Nanobody variants against 30S ribosomal protein S15

The target was 30S ribosomal protein S15 from the Bacillus cereus group: MGFRNRILPHHEQEANQLLHLLNYSVKKQVLSLQVKNREEYMKWLAKGIVARKQLLDLFKSKKEYDSFIKIRKDMKTNSLFKTEE

The starting nanobody, numbered sequentially along its chain, was: QLQLQESGPGLVKPSETLSLTCTVSGGSLSNFDYYWSWIRQPPGKGLEWIGHIYAPVLTKYNPSLENRVTISVDTSKNQFSLKLSSVTAADTAVYYCARRRDGDSDPLAFDYRGQGTLVTVSS

This is the structural model for those sequences.
């Protein structure tokens, strides 16, 4: 199961940018540790945390969409949808 | 070289939505070293930060405006936009888009700014 299978198509560009930001933030954290700059390290750590949280929200959106589609398919197959007003 | 240009209607009726677009040339909105901001200056008053977008995915807004503000991006056109809803005469101002370096804590610190566009809210 690849990364793109966990993202809605219209979120793909945002997800790629979040992934790039996450990778960039890790590089900046490593550099900050090498020069012993604690403030810079904490800044990039925080940016990485935010980027990861937003990426996880995009995964959640895909998971919720897939669940909704499965429920609709099951309703049509079992004719459960016909009992609704 | 980097250029920022504001575009949009100069006259907006009260209660409607102000909508502006900033076109960026000579640089990329996806650069992680910069924040891309909207600021405004009401007649006879100082600059007010409206909000920014960072690496086209992270937004932050002035708390006094955040209920009415949306900043969005179109990376294919290298443009970012401002929508300010439910405008009143108090929203009449010159609106600027601007770039700020990462690391500056002052939201009004910028190294490039557009020429500005006057938006008047009037019946």
């Amino acid at each position: 199961m690849g990364f793109r299978n966990r993202i809605l198509p219209h979120h793909e560009q945002e997800a790629n940018q979040l992934l790039h930001l996450l990778n960039y933030s890790v590089k900046k954290q490593v550099l900050s540790l090498q020069v012993k700059n604690r403030e810079e390290y904490m800044k990039w750590l925080a940016k990485g945390i935010v980027a990861r949280k937003q990426l996880l929200d995009l995964f959640k959106s895909k998971k919720e969409y897939d669940s909704f589609i499965k429920i609709r398919k099951d309703m049509k197959t079992n004719s459960l949808f016909k009992t609704e007003e | 070289q980097l250029q920022l240009q504001e575009s949009g209607p100069g006259l907006v009726k009260p209660s409607e939505t102000l909508s502006l677009t900033c076109t960026v040339s000579g640089g990329s909105l996806s650069n992680f070293d910069y924040y891309w901001s909207w600021i405004r200056q009401p007649p006879g008053k100082g600059l007010e930060w409206i909000g920014h977008i960072y690496a086209p995915v992270l937004t932050k807004y002035n708390p006094s405006l955040e209920n009415r503000v949306t900043i969005s991006v179109d990376t294919s056109k290298n443009q970012f936009s401002l929508k300010l809803s439910s405008v009143t005469a108090a929203d009449t101002a010159v609106y600027y888009c601007a770039r700020r370096r990462d690391g500056d804590s002052d939201p009004l610190a910028f190294d490039y700014r557009g020429q500005g566009t006057l938006v008047t809210v009037s019946s």

None of these binders was made or assayed, so all structures and binding effects are predictions.

The first mutant, F32L+D102W, changed two binder loops. Phe32 in CDR1 had rested against target His20, Leu21 and Tyr24, while Asp102 in CDR3 had formed salt bridges with target Lys43 and Lys47. The predicted effect was strongly negative, and the binder could not be placed reliably. Tryptophan cannot balance the lysines' charge and leucine offers less surface than phenylalanine, so either change may have contributed.

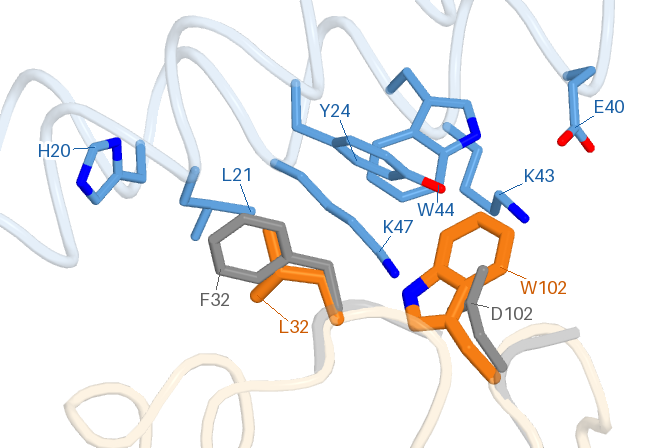
F32L+D102W overlaid on the parent's pose, with old side chains in gray, new ones in orange and target residues, including His20, Tyr24, Lys43 and Lys47, in blue. The close-ups each come from a single predicted structure, whose polar contacts are dashed; some don't hold up in repeat predictions, and the text doesn't count them.

F32Y+L58Y added a hydroxyl to Phe32 and replaced Leu58 in CDR2, which had touched target Leu21, Val50 and Gln54. It came out behind the parent in the prediction. Tyr32 kept the ring's contacts and hydrogen-bonded to the backbone of target Gln17, which binder Pro56 now also touched. Tyr58 held no lasting contact, making lost nonpolar packing there the likelier cause.

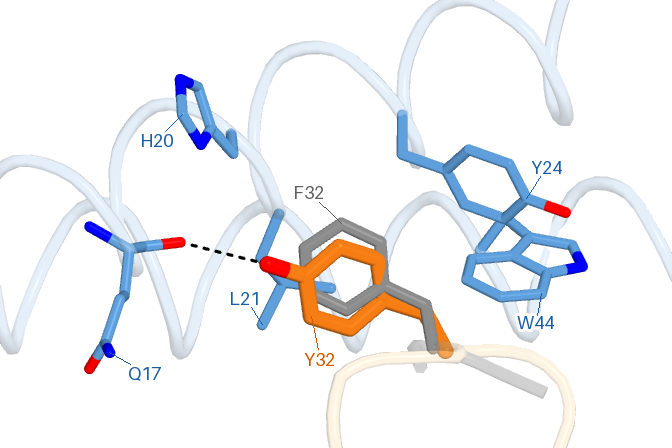
F32Y beside target Gln17, His20, Leu21 and Tyr24.

S30T+F32Q altered binder Ser30, which had only grazed target Gln17, along with the Phe32 ring. By the model, this mutant was less likely to bind. Thr30 had no stable partner, and Gln32 packed against and hydrogen-bonded to target Tyr24 but left His20 and Leu21. CDR2 contacts shifted, and binder Asp33 and Thr75 lost their hydrogen bonds. A flexible amide probably covered this patch less well than a ring.

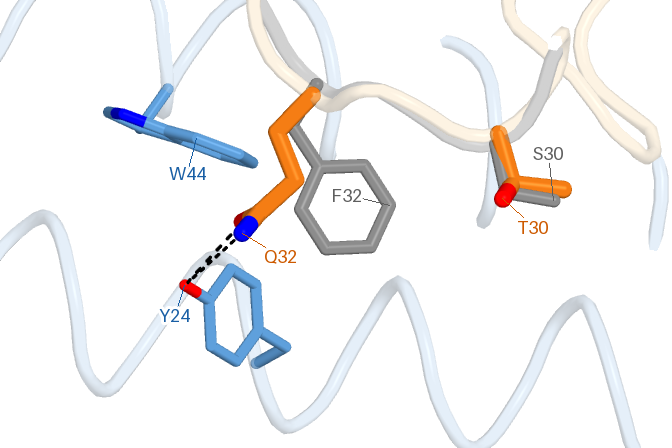
S30T+F32Q near target Tyr24 and Trp44, with the parent overlaid on the mutant's pose.

L58M+D102M put methionine in place of both the leucine lying on target Leu21 and Val50 and the aspartate paired with the target lysines. It was predicted to weaken binding greatly, and no dependable pose emerged. Methionine preserves leucine's nonpolar character but not aspartate's charge, which suggests that the missing salt bridges mattered more.

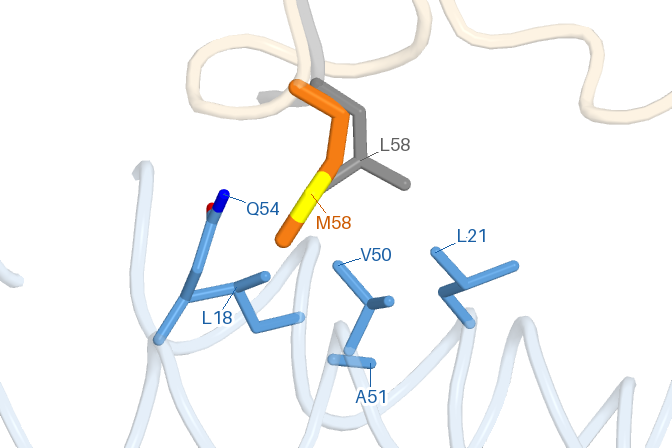
L58M overlaid on the parent's pose, among target Leu18, Leu21, Val50, Ala51 and Gln54.

In D33L+V57S, the binder residues replaced were Asp33, hydrogen-bonded to target Tyr24, and Val57, which lay against target Glu14 and Leu18. The predicted effect was negative, with the binder's position left uncertain. Leucine's side chain cannot accept a hydrogen bond and serine has little nonpolar surface, so both were plausible causes.

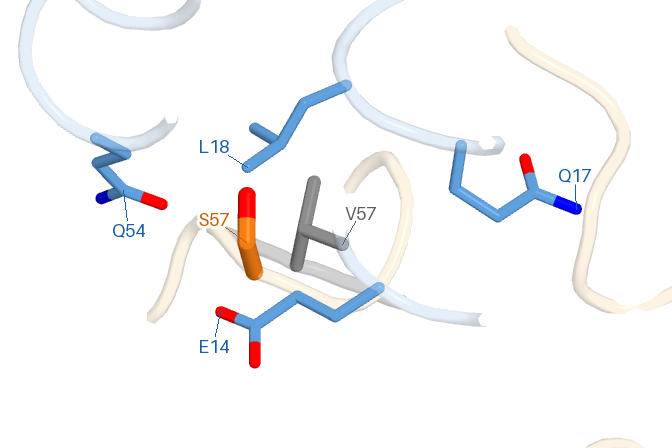
V57S overlaid on the parent's pose, near target Glu14, Gln17 and Leu18.

Y35Q+A55S changed binder Tyr35, a hydrogen-bond partner of target Lys47, and binder Ala55, which brushed target Gln17. The mutant came out far behind in the prediction and gave no trustworthy contacts. Glutamine may have been too short to reach the lysine, or serine's hydroxyl may have been awkward to accommodate.

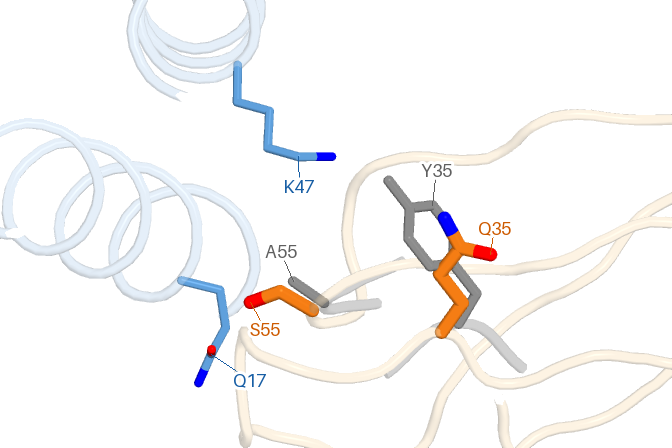
Y35Q+A55S with target Gln17 and Lys47.

V57T+D102F placed a hydroxyl where Val57 had met target Glu14 and Leu18, and a ring where Asp102 had bridged the target lysines. It was predicted to impair binding severely. There was no reliable structure to inspect, but threonine is close to valine in shape, so the lost charge was the stronger suspect.

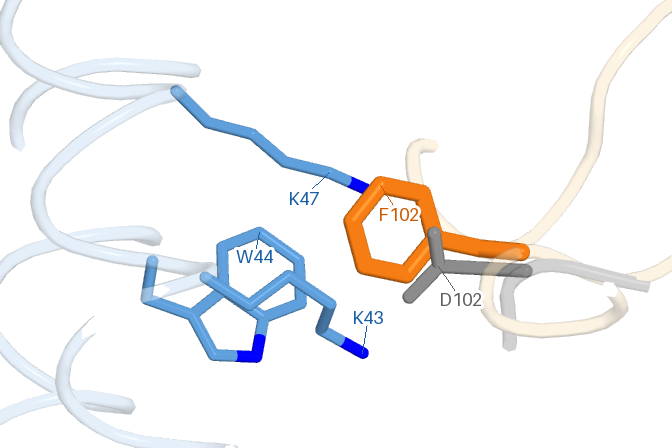
D102F overlaid on the parent's pose, beside target Lys43, Trp44 and Lys47.

F32I+D102Y exchanged the ring on target His20, Leu21 and Tyr24 for a branched side chain, and the salt-bridging aspartate for tyrosine. The model rated it much less likely to bind and settled on no clear pose. Tyrosine's neutral hydroxyl was probably a poor substitute for a carboxylate, although Ile32 may have shared the blame.

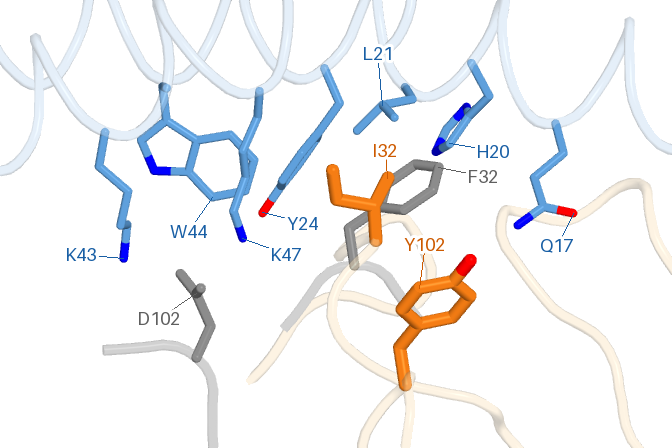
F32I+D102Y with target His20, Leu21, Tyr24, Lys43 and Lys47.

S30K+Y54F lengthened the side chain next to target Gln17 and removed the hydroxyl from binder Tyr54, which had packed against target Leu21 and Lys47 and hydrogen-bonded to that lysine. The pair was predicted to weaken binding, and its contacts could not be established. Losing the hydrogen bond was a reasonable explanation, but the two changes were not separated.

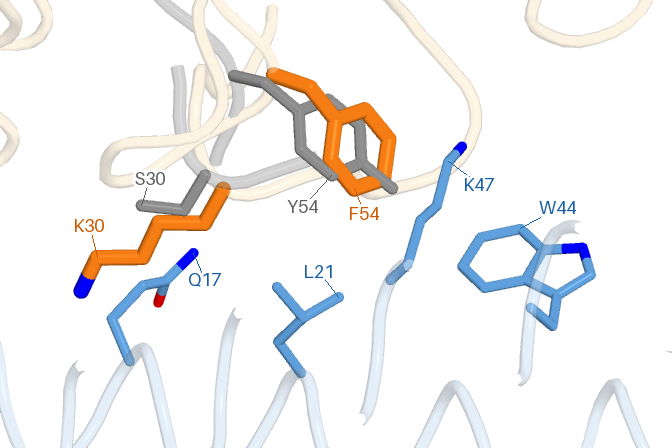
S30K+Y54F with target Gln17, Leu21, Trp44 and Lys47.

F32Y+P56I combined tyrosine at the patch around target His20 with a replacement for Pro56 in CDR2, which had no consistent target contact. It came out ahead in the prediction and became the parent. Tyr32 retained the ring packing and hydrogen-bonded to target His20 and the Leu21 backbone, while Ile56 only skimmed target Gln17. Binder Ala55 now met target Leu21, and the backbone of binder Val57 bonded to target Gln54. In exchange, binder Asp33 and Thr75 lost their hydrogen bonds and Leu58 left target Gln54. Removing proline may have let CDR2 settle differently, though the tyrosine's bonds could also have helped.

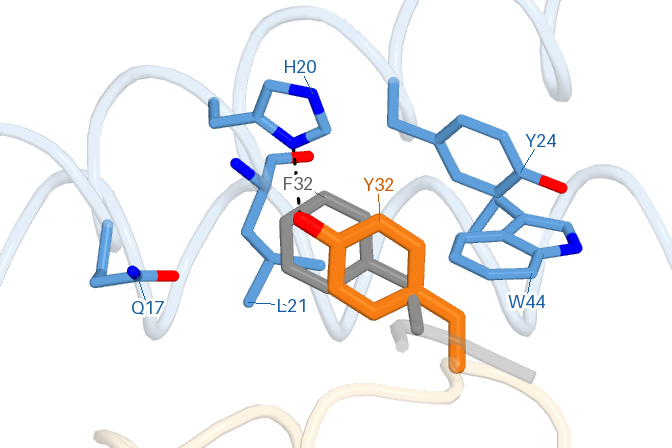
F32Y among target Gln17, His20, Leu21 and Tyr24.

Y54R+A55S, made on this parent, changed neighboring binder residues that both touched target Leu21, with Tyr54 also holding target Lys47. The predicted effect was strongly negative, and no credible pose remained. Arginine would remove the ring and bring a positive charge near the lysine, a likely penalty. However, A55S had now appeared in two large predicted losses and could not be cleared.

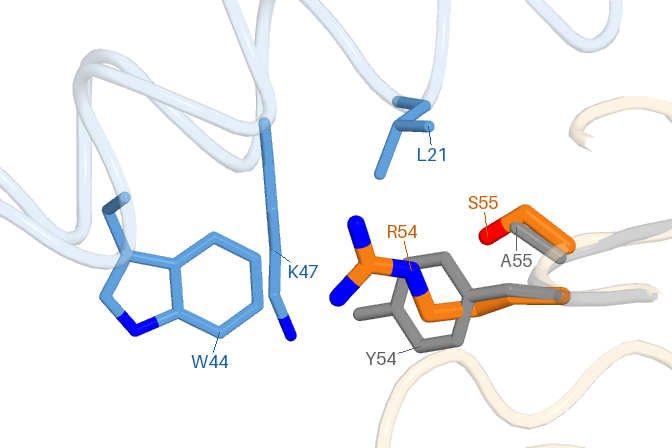
Y54R+A55S overlaid on the parent's pose, with target Leu21, Trp44 and Lys47.

Y32W+D102L enlarged the ring bonded to target His20 and put leucine in place of the aspartate that engaged target Lys43 and Lys47. This mutant fell far behind in the prediction, without a well-defined complex. Tryptophan may have crowded its site, but the result matched every other mutant that removed the charge of Asp102.

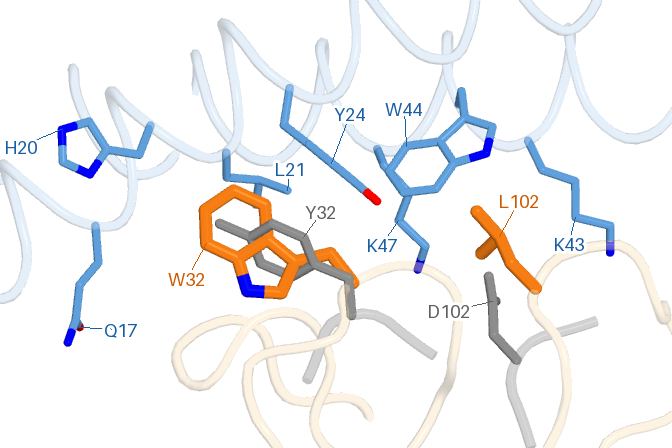
Y32W+D102L with target His20, Leu21, Tyr24, Lys43 and Lys47.

Y32F+L58W took the hydroxyl off Tyr32, which had bonded to target His20 and Leu21, and enlarged Leu58, then touching target Leu21 and Val50. It was predicted to improve binding, and both changes were carried forward. Trp58 spread across target Leu21, Lys47, Val50, Ala51 and Gln54 and hydrogen-bonded to Gln54, while Phe32 lay against target Gln17, His20, Leu21 and Tyr24. The binder backbone at Ser30 and Ala55 bonded to target Gln17, and Asp33 regained target Tyr24, although the Ala55 packing and Val57 backbone bond disappeared. The broad indole, with its NH donor, probably suited this largely nonpolar patch and its polar edge better than leucine or tyrosine had.

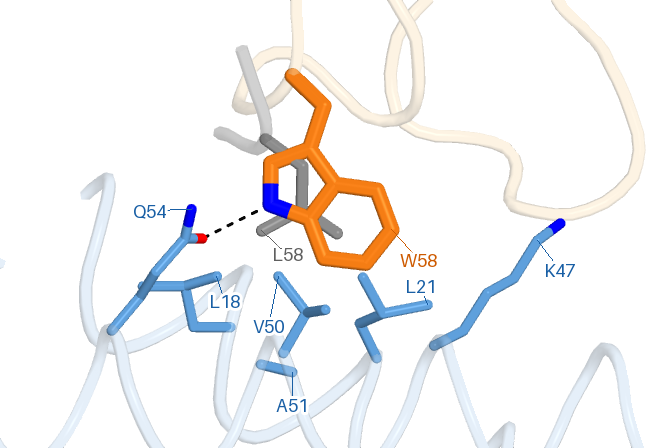
L58W among target Leu21, Lys47, Val50, Ala51 and Gln54.

I56L+V57M altered binder Ile56, by now resting on target Gln13 and Gln17, and binder Val57, which touched target Glu14, Gln17 and Leu18. By the model, it was less likely to bind than the parent. Leu56 kept only target Gln17, Met57 traded target Glu14 for Leu21, and binder Ser30 lost its backbone bond. The beta-branched residues may have held the loop in a better-fitting shape.

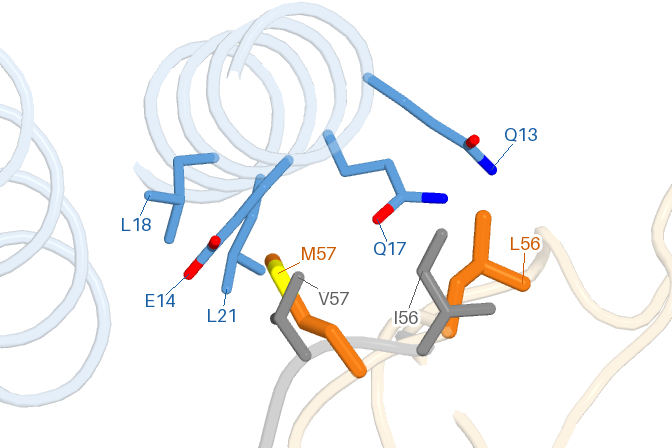
I56L+V57M with target Gln13, Glu14, Gln17, Leu18 and Leu21.

F32Y+G103E returned a hydroxyl to the ring lying on target Gln17, His20, Leu21 and Tyr24, and replaced Gly103 in CDR3, which lightly touched target Lys43. It was predicted to impair binding. Tyr32 hydrogen-bonded to target Gln17, but the backbone bonds from binder Ser30 and Ala55 to that residue were lost, and Val57 left target Leu18. Glu103 made no salt bridge, though binder Asp33 gained one with target Lys28. Tyrosine may have competed for Gln17 in this parent, or CDR3 may have needed glycine's flexibility.

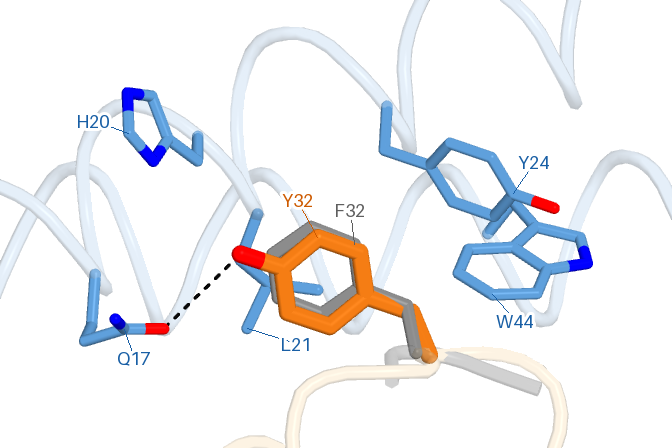
F32Y with target Gln17, His20, Leu21, Tyr24 and Trp44.

S30K+R101D changed binder Ser30, whose backbone bonded to target Gln17, and reversed the charge of Arg101 in CDR3, which had no persistent target contact. It was predicted to strengthen binding, and both changes were kept. Lys30 preserved the backbone bond and added packing against Gln17. Asp101 had no regular target partner either, but the backbone of neighboring Asp102 gained a hydrogen bond to target Lys43. A more negative CDR3 may have suited the target lysines, though neither change could be credited alone. The result also suggested that Y54F had been the costly half of S30K+Y54F.

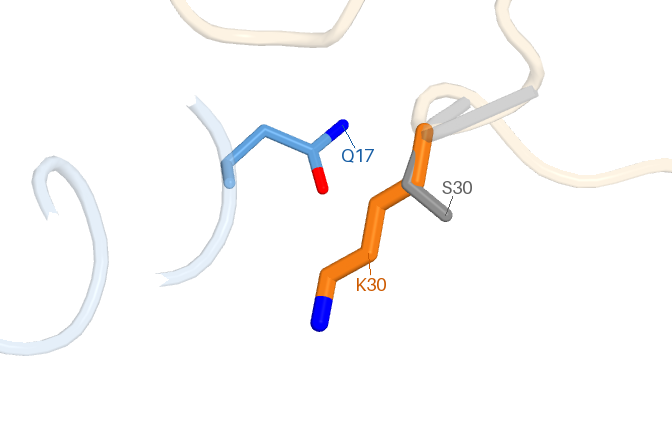
S30K beside target Gln17.

The best design overall carried S30K+P56I+L58W+R101D, had a confidently modelled interface and came out far ahead of the start in the prediction: QLQLQESGPGLVKPSETLSLTCTVSGGSLKNFDYYWSWIRQPPGKGLEWIGHIYAIVWTKYNPSLENRVTISVDTSKNQFSLKLSSVTAADTAVYYCARRDDGDSDPLAFDYRGQGTLVTVSS

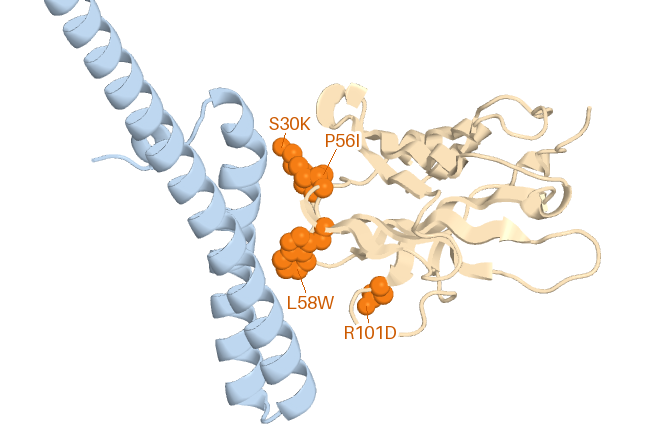
The whole final complex, with the target in pale blue, the binder in pale orange and the side chains that differ from the start as orange spheres.

Taken together, the predictions favored aromatic packing on the target's helices around Leu21, supplied by binder Phe32, Tyr54 and Trp58. Mutants with aliphatic residues, glutamine or tryptophan at position 32 fell behind, while tyrosine there gave mixed results. At position 58, tryptophan made broad contact where tyrosine made none that lasted. Along the target's Gln13 to Leu18 stretch, the preferred binder had beta-branched Ile56 and Val57, with backbone hydrogen bonds from Lys30 and Ala55 to target Gln17. Binder Asp33 and framework Thr75 added bonds to target Tyr24 and Gln13, respectively.

The predictions also favored negative charge and hydrogen-bond acceptors facing target Lys43 and Lys47, provided by binder Asp102, Tyr35 and Tyr54. Because changes always came in pairs, each single-position preference remained an inference. The results argued against removing those tyrosine hydroxyls, making positions 55 or 57 polar and, most consistently, replacing Asp102 with a hydrophobic or aromatic residue.